Scientist: The target is a bacterial ester cyclase: MSADDNKALVRRYIQEVWDKKNSAACDEFLASNNQRHLSPNATPLNREGQKQRLAGIRSAFPDISLTLEEIIAEGDRVAFRSTIRGTHQKIFLGIAPTGRQVTVSLLDIVRVENSRFVEHWGGPDFLDWLRQLGAVVSASQE

The starting minibinder is: GDDDDDDEDDVAKMNFANRFAAAFIAEIGQFKTREDIEEALEDIVNDFGIFASQVDEDDARRIRAHLLSLIASLLRKYGKAEYIPDLKELFR

Modelled complex:
């Protein structure tokens, strides 16, 4: 697939999974053995793990939305920068619901094979997310 | 001292687990029905799953065990020990 075809795949993924709030649509876009690396030391998530993760995030932020800001591609890889917005309604990363609205930056890279994501790195800026929810204590206060 | 940074990292990871338990404490006194308790347990387990996907597998296992112990202790303290098997099943 061309770089333009791979970018179009990512745009459709965002439309079908995020805009339509439908984690089951991951079956169309992710290979079943997709490897999502949220940390170099963590066990990667496969497709079902990613679906469960998205459902959990959406439960905590029922109005969550994602805006695609930039997208670039080379070869079988697509890098994209996004912004998520949402309102904190259920426990998230151990934080009881605060009702706060968040605006959080994401950076992602996906690798595409046979019109499906097979590998995925990156994600949200979790430190900033937690800070916006009031959970992170500044190091200067120690 | 030679492992002060390792000790602080372990403490921070256990304090993260304590944050999950504290969120549960804040709600446990408000539970009116069986459905309230079951939903709260499911929410915490699902949220821990989000956290666990971001950390080392051995650390996730240790923190999970610690969290399970803390929640079970809270369930006993508030007269809700009948939900401990449900909690264990959710964490399988």
């Amino acid at each position: 697939m061309s770089a333009d075809d791979n970018k179009a795949l990512v745009r459709r993924y965002i439309q079908e999974v995020w805009d339509k709030k439908n984690s089951a649509a991951c079956d169309e876009f992710l290979a079943s053995n997709n490897q999502r690396h949220l940390s170099p030391n963590a066990t990667p998530l496969n497709r079902e793990g990613q679906k469960q993760r998205l459902a959990g995030i959406r439960s905590a932020f029922p109005d969550i939305s994602l805006t695609l800001e930039e997208i670039i591609a080379e070869g079988d890889r697509v890098a994209f920068r996004s912004t998520i917005r949402g309102t904190h309604q259920k426990i998230f990363l151990g934080i009881a619901p605060t009702g706060r609205q968040v605006t959080v930056s994401l950076l992602d890279i996906v690798r595409v094979e046979n019109s499906r994501f097979v590998e995925h790195w990156g994600g949200p800026d979790f430190l900033d997310w937690l800070r916006q929810l009031g959970a992170v204590v500044s190091a200067s206060q120690e | 001292g030679d492992d002060d940074d390792d000790d602080e990292d372990d403490v921070a990871k256990m304090n993260f687990a304590n944050r999950f338990a504290a969120a549960f404490i804040a709600e446990i006194g408000q539970f009116k029905t069986r459905e309230d308790i079951e939903e709260a347990l499911e929410d915490i387990v699902n949220d821990f799953g989000i956290f666990a996907s971001q950390v080392d597998e051995d650390d996730a296992r240790r923190i999970r065990a610690h969290l399970l112990s803390l929640i079970a202790s809270l369930l006993r303290k508030y007269g809700k020990a009948e939900y401990i098997p449900d909690l264990k099943e959710l964490f399988r």

Colleague: All structures and binding outcomes here are computational predictions, and none has been measured.

Scientist: In the binder's second helix, Asp47 rests against target Ile91, Phe92 and Leu93 and hydrogen-bonds to the backbone of Leu93 and Gly94. Binder Gln54 touches target Leu38 and Phe126. Could Asp47Gly/Gln54Phe boost predicted binding?

Colleague: No, it is predicted to reduce binding greatly, and no reliable bound arrangement emerges. Glycine removes the hydrogen-bonding side chain and may loosen the helix, though either edit could be responsible.

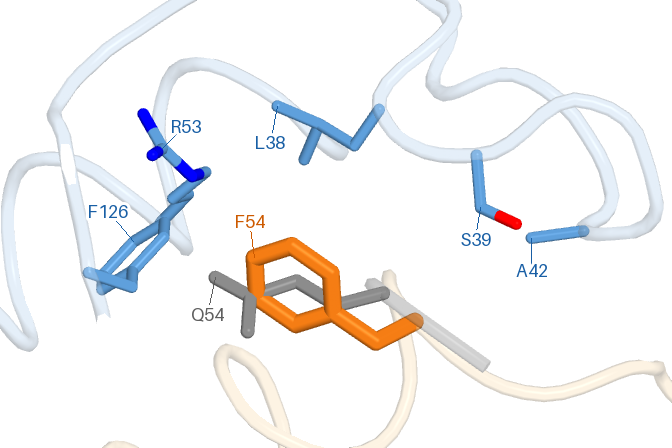
Gln54Phe near target Leu38 and Phe126, with the old side chain gray, the new one orange and target residues blue. These views use one predicted model apiece and draw its polar contacts as dashes; a bond that most other predictions lack is treated as absent in the text.

Scientist: Binder Val45 and Gly49, in the same helix, have no stable contact with the target. Is Val45Arg/Gly49Val likely to be harmful?

Colleague: No, it is predicted to be beneficial, and this mutant becomes the parent sequence. Both new residues meet target Gln52, and Val49 also reaches target Arg53. Binder Asp43 gains a hydrogen bond to target Ser59, although some contacts elsewhere disappear. The pair probably helps by covering more of the target's helix.

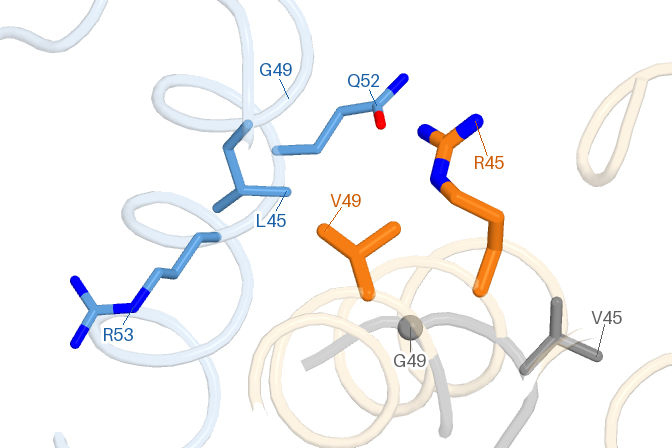
Val45Arg/Gly49Val beside target Gln52 and Arg53.

Scientist: Phe20, in the binder's first helix, lies against target Leu93 and Gly94, and Asp56, in a binder loop, touches target Asn41. Is Phe20Ile/Asp56Pro an upgrade or a downgrade?

Colleague: A predicted upgrade, so both edits join the parent sequence. Ile20 meets target Ile91 and Gly94, while Pro56 only grazes target Asn41 and Ala42. Isoleucine may fit the hydrophobic target loop better, or proline may stiffen the binder's own loop.

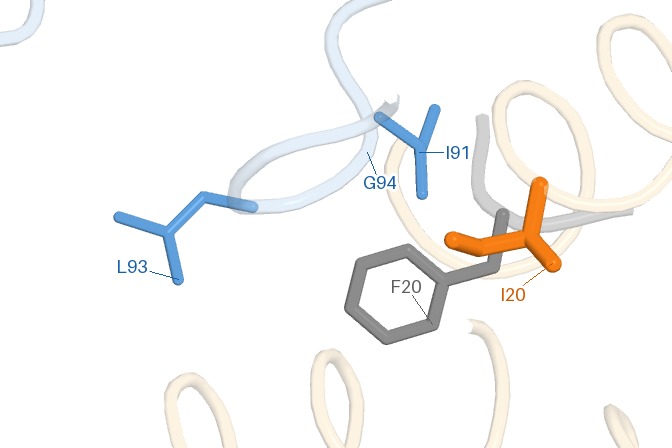
Phe20Ile with target Ile91, Leu93 and Gly94.

Scientist: Besides Ile20 on that target loop, binder Asp43 hydrogen-bonds to target Ser59 and forms a salt bridge with Lys90. Could Ile20Thr/Asp43Pro strengthen modelled binding?

Colleague: No, it is expected to weaken it sharply. Thr20 keeps only target Ile91, and Pro43 makes neither polar interaction. Proline may also distort the second helix, which would explain binder Arg45 and Asn46 leaving target Gln52.

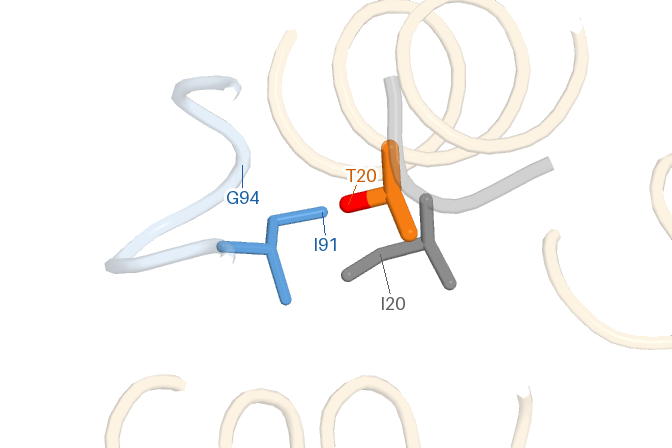
Ile20Thr near target Ile91 and Gly94.

Scientist: Binder Ile50 nestles among target Arg53, Gly56, Ile57, Phe92 and Leu93. Changing it along with Asp43, is Asp43Glu/Ile50Pro likely to hurt?

Colleague: Yes, it is predicted to be very harmful, with no dependable complex emerging. I suspect proline disrupts the helix and empties a central hydrophobic site, but the longer Glu43 could contribute.

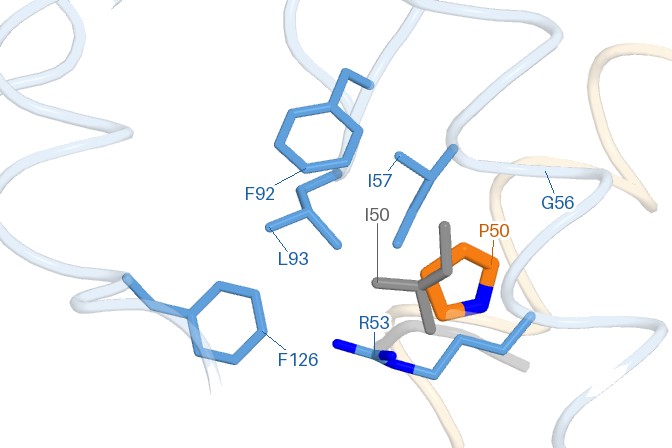
Ile50Pro among target Arg53, Gly56, Ile57, Phe92 and Leu93.

Scientist: Met14, in the binder's first helix, has no lasting target contact, while Gln54 now touches just target Phe126. Is Met14Arg/Gln54Tyr a step up or down?

Colleague: Neither; a sideways move in the predictions. Arg14 finds no partner. Tyr54 adds target Leu38, but binder Asp47 loses target Ile91 and binder Ile50 loses target Ile57, so gains and losses may cancel.

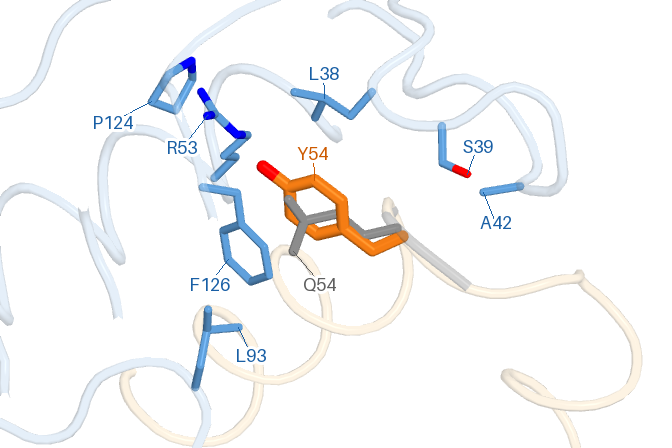
Gln54Tyr near target Leu38 and Phe126.

Scientist: Binder Glu89, in the fourth helix, also lacks a steady partner. Could Gln54Tyr/Glu89Ser boost predicted binding?

Colleague: No, binding is expected to stay level. Ser89 remains uninvolved, and Tyr54 brings the same trade of contacts. The repeat suggests that tyrosine is tolerated here without any net benefit.

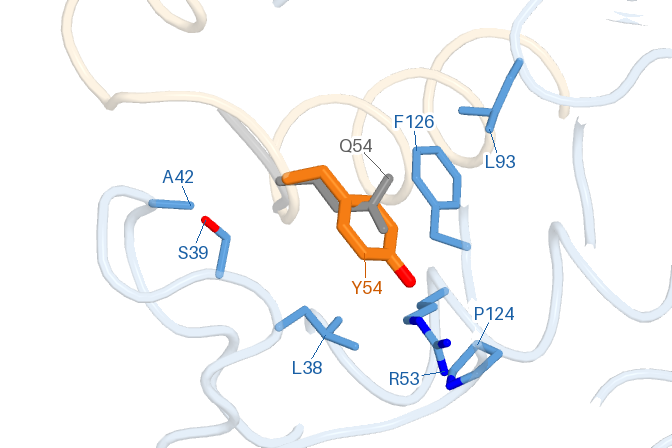
Gln54Tyr with target Leu38, Arg53 and Phe126.

Scientist: Asp47 holds the target's Ile91–Gly94 loop, while Phe51, a turn further along the binder helix, just brushes target Leu93. Is Asp47Ser/Phe51Leu likely to be harmful?

Colleague: Yes, severely so in the predictions. Ser47 keeps the hydrogen bond to target Leu93 but loses the Gly94 bond and the packing, and Leu51 remains marginal. Serine may be too short, though losing the aromatic ring could also matter.

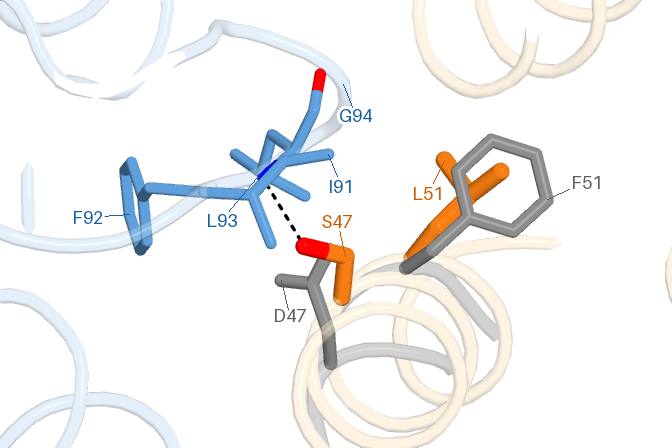
Asp47Ser/Phe51Leu beside target Ile91, Phe92, Leu93 and Gly94.

Scientist: Arg19, in the binder's first helix, touches target Gly94, and Val49 sits against target Gln52 and Arg53. Is Arg19Tyr/Val49Ile an upgrade or a downgrade?

Colleague: A large predicted downgrade. Tyr19 keeps its contact, but Ile49 loses target Arg53, and binder Asp43, Arg45 and Asn46 let go of target Ser59 and Gln52. Even slightly more bulk at position 49 may shift the helix, though Tyr19 may share the blame.

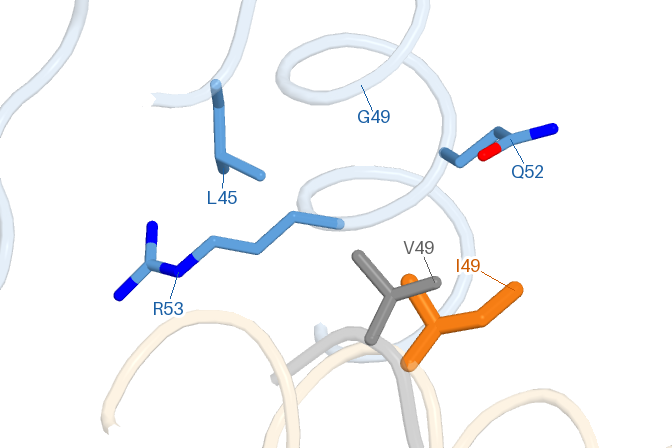
Val49Ile near target Gln52 and Arg53.

Scientist: Take Asp47 on the target loop and Val49 on the target helix together. Could Asp47Ala/Val49Arg improve computed binding?

Colleague: No, it is predicted to reduce it steeply. Ala47 only skims target Ile91 and Leu93, and Arg49 scarcely reaches target Gln52. Alanine cannot make aspartate's side-chain hydrogen bonds, and arginine may be repelled by target Arg53.

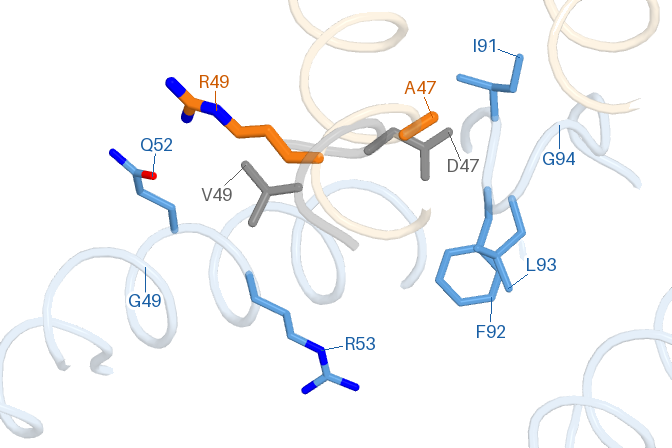
Asp47Ala/Val49Arg with target Gln52, Arg53, Ile91 and Leu93.

Scientist: Binder Val49 and Ile50 share target Arg53, with Ile50 also bridging to the target loop. Is Val49Tyr/Ile50Tyr expected to damage binding?

Colleague: Yes, the predicted damage is heavy. Tyr50 hydrogen-bonds to target Arg53 and reaches Phe126, but loses Gly56. Tyr49 keeps only target Gln52, which binder Arg45 and Asn46 no longer touch. The rings probably crowd the helices despite the new contacts.

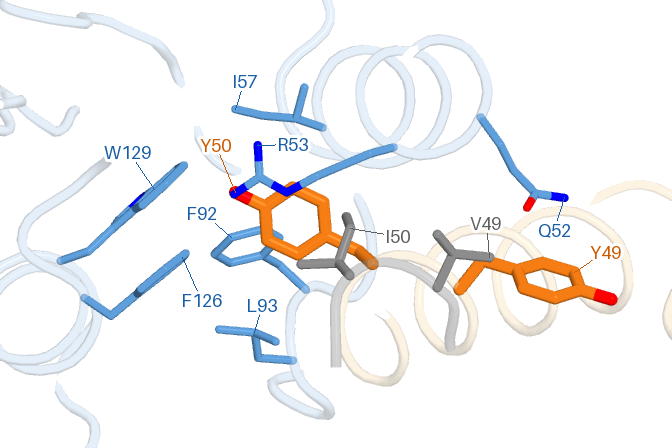
Val49Tyr/Ile50Tyr among target Gln52, Arg53, Ile57, Phe92 and Phe126.

Scientist: Binder Arg19 touches target Gly94, and Phe51 grazes target Leu93. Which way does Arg19Gln/Phe51Thr go?

Colleague: It is a major downgrade in the predictions. Both replacements keep similar contacts, and binder Ile20 loses target Gly94, which hardly explains so large a drop. Perhaps Phe51 supports the binder's own fold.

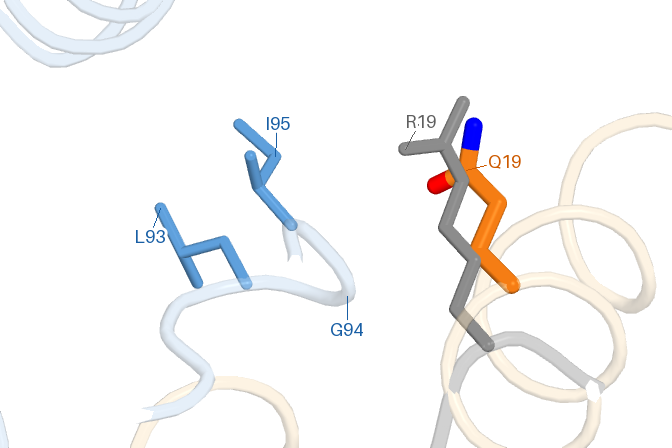
Arg19Gln near target Leu93, Gly94 and Ile95.

Scientist: Phe16, in the binder's first helix, covers target Leu93 and Gly94. Glu39, in the second, forms a salt bridge with target Lys90. Could Phe16Asp/Glu39Ile boost modelled binding?

Colleague: No, predicted binding falls a long way. Asp16 has no steady contact, Ile39 cannot form the salt bridge, and binder Ile20 comes off the target loop. A charge plausibly suits that hydrophobic patch poorly, though the edits aren't separated.

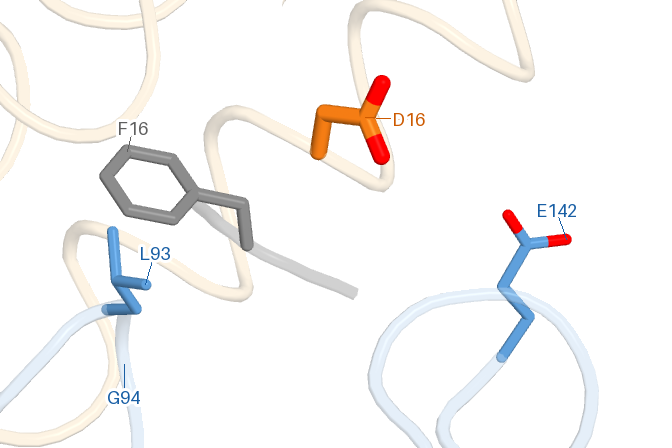
Phe16Asp beside target Leu93 and Gly94.

Scientist: Ala23, in the binder's first helix, lightly touches target Ile91, as Pro56 does target Asn41 and Ala42. Is Ala23Val/Pro56Gln likely to be harmful?

Colleague: No, it is expected to be neutral. Val23 settles against target Ile91 and Ala96, but binder Asp47 loses Ile91, perhaps offsetting the gain. Gln56 only brushes target Asn41, so proline doesn't seem essential there.

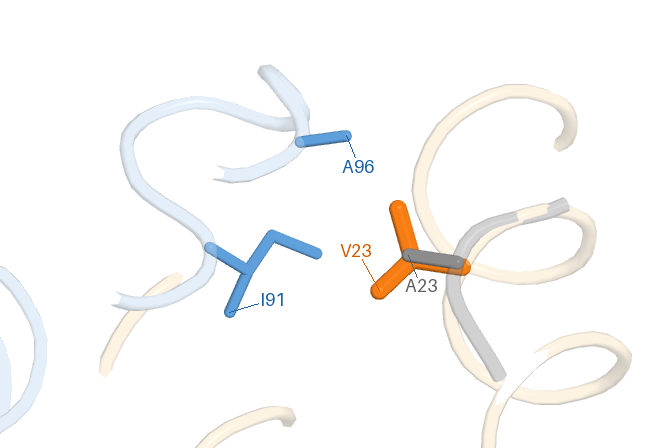
Ala23Val near target Ile91 and Ala96.

Scientist: Binder Asp6, near the N-terminus, has no regular target partner, while Glu39 pairs with target Lys90. Is Asp6Glu/Glu39Asp an upgrade or a downgrade?

Colleague: Neither; the prediction hardly moves. Glu6 stays uninvolved, and the shorter Asp39 loses the salt bridge. That bridge therefore looks dispensable, which points toward Phe16Asp as the costlier edit in the earlier pair.

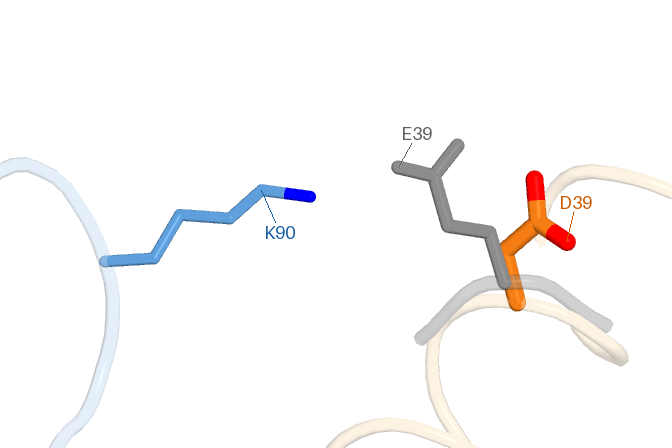
Glu39Asp near target Lys90.

Scientist: Phe51 skims target Leu93, and Val55, in the binder's loop, skims target Asn41, Ala42 and Thr43. Could Phe51Ile/Val55Ser tighten predicted binding?

Colleague: No, it is expected to weaken it. Ile51 sits more firmly on target Leu93 and Ser55 stays peripheral, but the binder loses its hydrogen bond to target Ser59 and some packing on target Gln52. Every mutant replacing Phe51 so far fares worse, which fits a structural role, though each carries another edit.

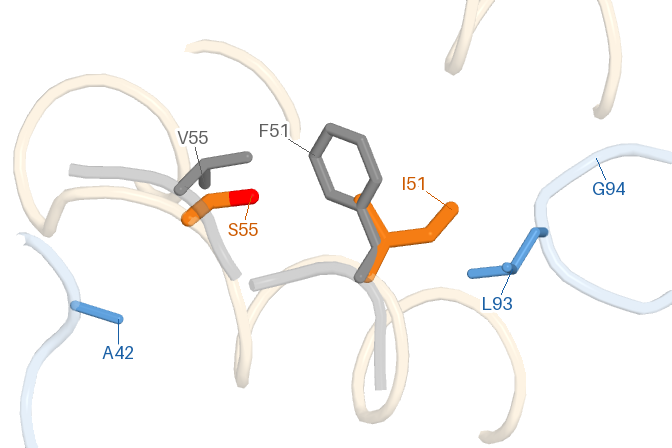
Phe51Ile/Val55Ser with target Ala42, Leu93 and Gly94.

Scientist: Binder Ile20 and Asp47 both contact target Ile91 and Gly94, with Asp47 supplying the backbone hydrogen bonds. Is Ile20His/Asp47Met likely to hurt?

Colleague: No, it is predicted to be neutral. Met47 gives up those bonds and lies against target Gly56 and Phe92, while His20 keeps Ile91 and hydrogen-bonds to the Gly94 backbone. Histidine may take over part of the polar role while methionine fills space that glycine, serine and alanine cannot.

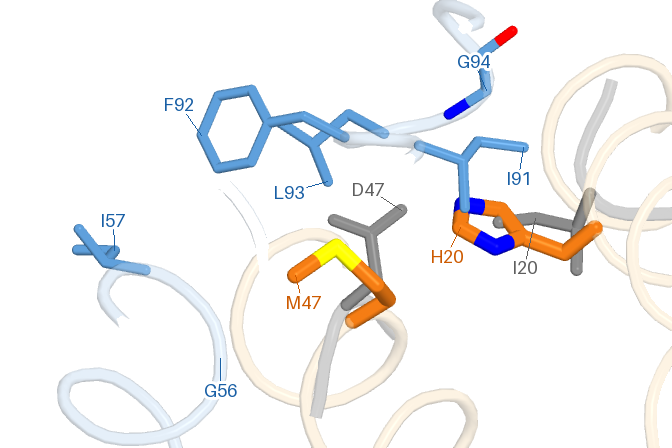
Ile20His/Asp47Met among target Gly56, Ile91, Phe92 and Gly94.

Scientist: Asn46, in the binder's second helix, rests on target Gln52 and Gly56, and Val55 lightly meets the target loop around Ala42. Is Asn46Thr/Val55Tyr a step up or down?

Colleague: A long step down in predicted binding. Thr46 barely reaches target Gly56, Tyr55 remains marginal, and binder Arg45 and Val49 both leave target Gln52. Branched threonine may fit poorly between the helices, or tyrosine may displace the binder.

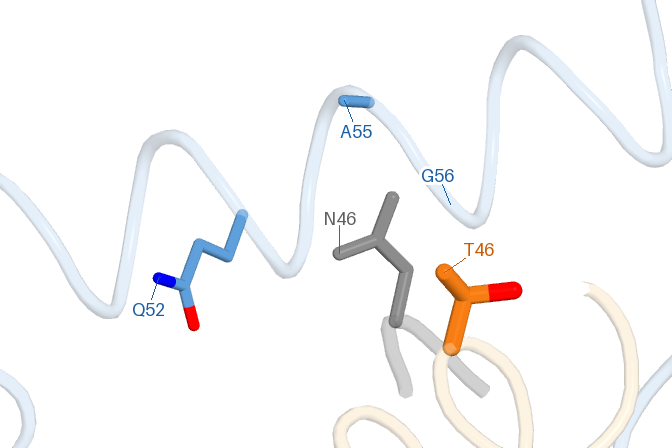
Asn46Thr near target Gln52, Ala55 and Gly56.

Scientist: Which design comes out best overall?

Colleague: The parent sequence carrying Phe20Ile/Val45Arg/Gly49Val/Asp56Pro. It is predicted to bind far better than the start, with a confidently modelled interface: GDDDDDDEDDVAKMNFANRIAAAFIAEIGQFKTREDIEEALEDIRNDFVIFASQVPEDDARRIRAHLLSLIASLLRKYGKAEYIPDLKELFR

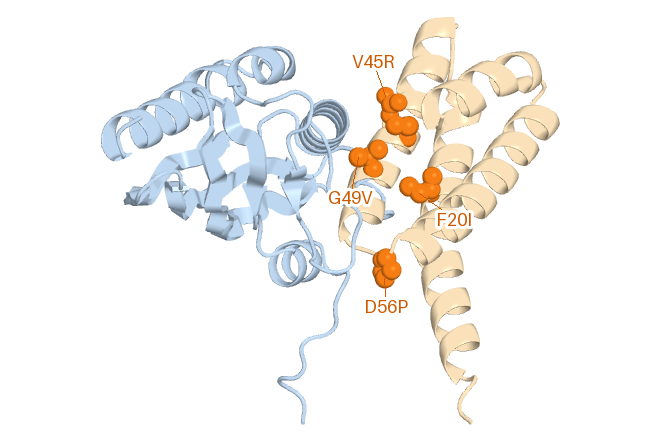
The final complex, with the target pale blue, the binder pale orange and side chains that differ from the start as orange spheres.

Scientist: So what does this target want from a binder?

Colleague: The predictions favor a helix spanning the target's Gln52–Ser59 stretch and its Ile91–Gly94 loop. On the binder, that means a compact hydrophobic Ile50 in the middle, a small Val49 with Arg45 and Asn46 against target Gln52, and Asp43 reaching target Ser59 and Lys90. The target loop suits hydrophobic cover from binder Phe16 and Ile20, plus a hydrogen-bond partner for its backbone. Binder Asp47 fills that role, though His20 with Met47 does about as well.

Binder positions 23, 39, 54 and 56 tolerate some change, while Arg19, Phe51 and Val55 are safest kept. Since the edits come in pairs, individual blame is uncertain, but the predictions disfavor proline within the contact helix, very small residues at 47, extra bulk at 49 or 50, and a negative charge at 16.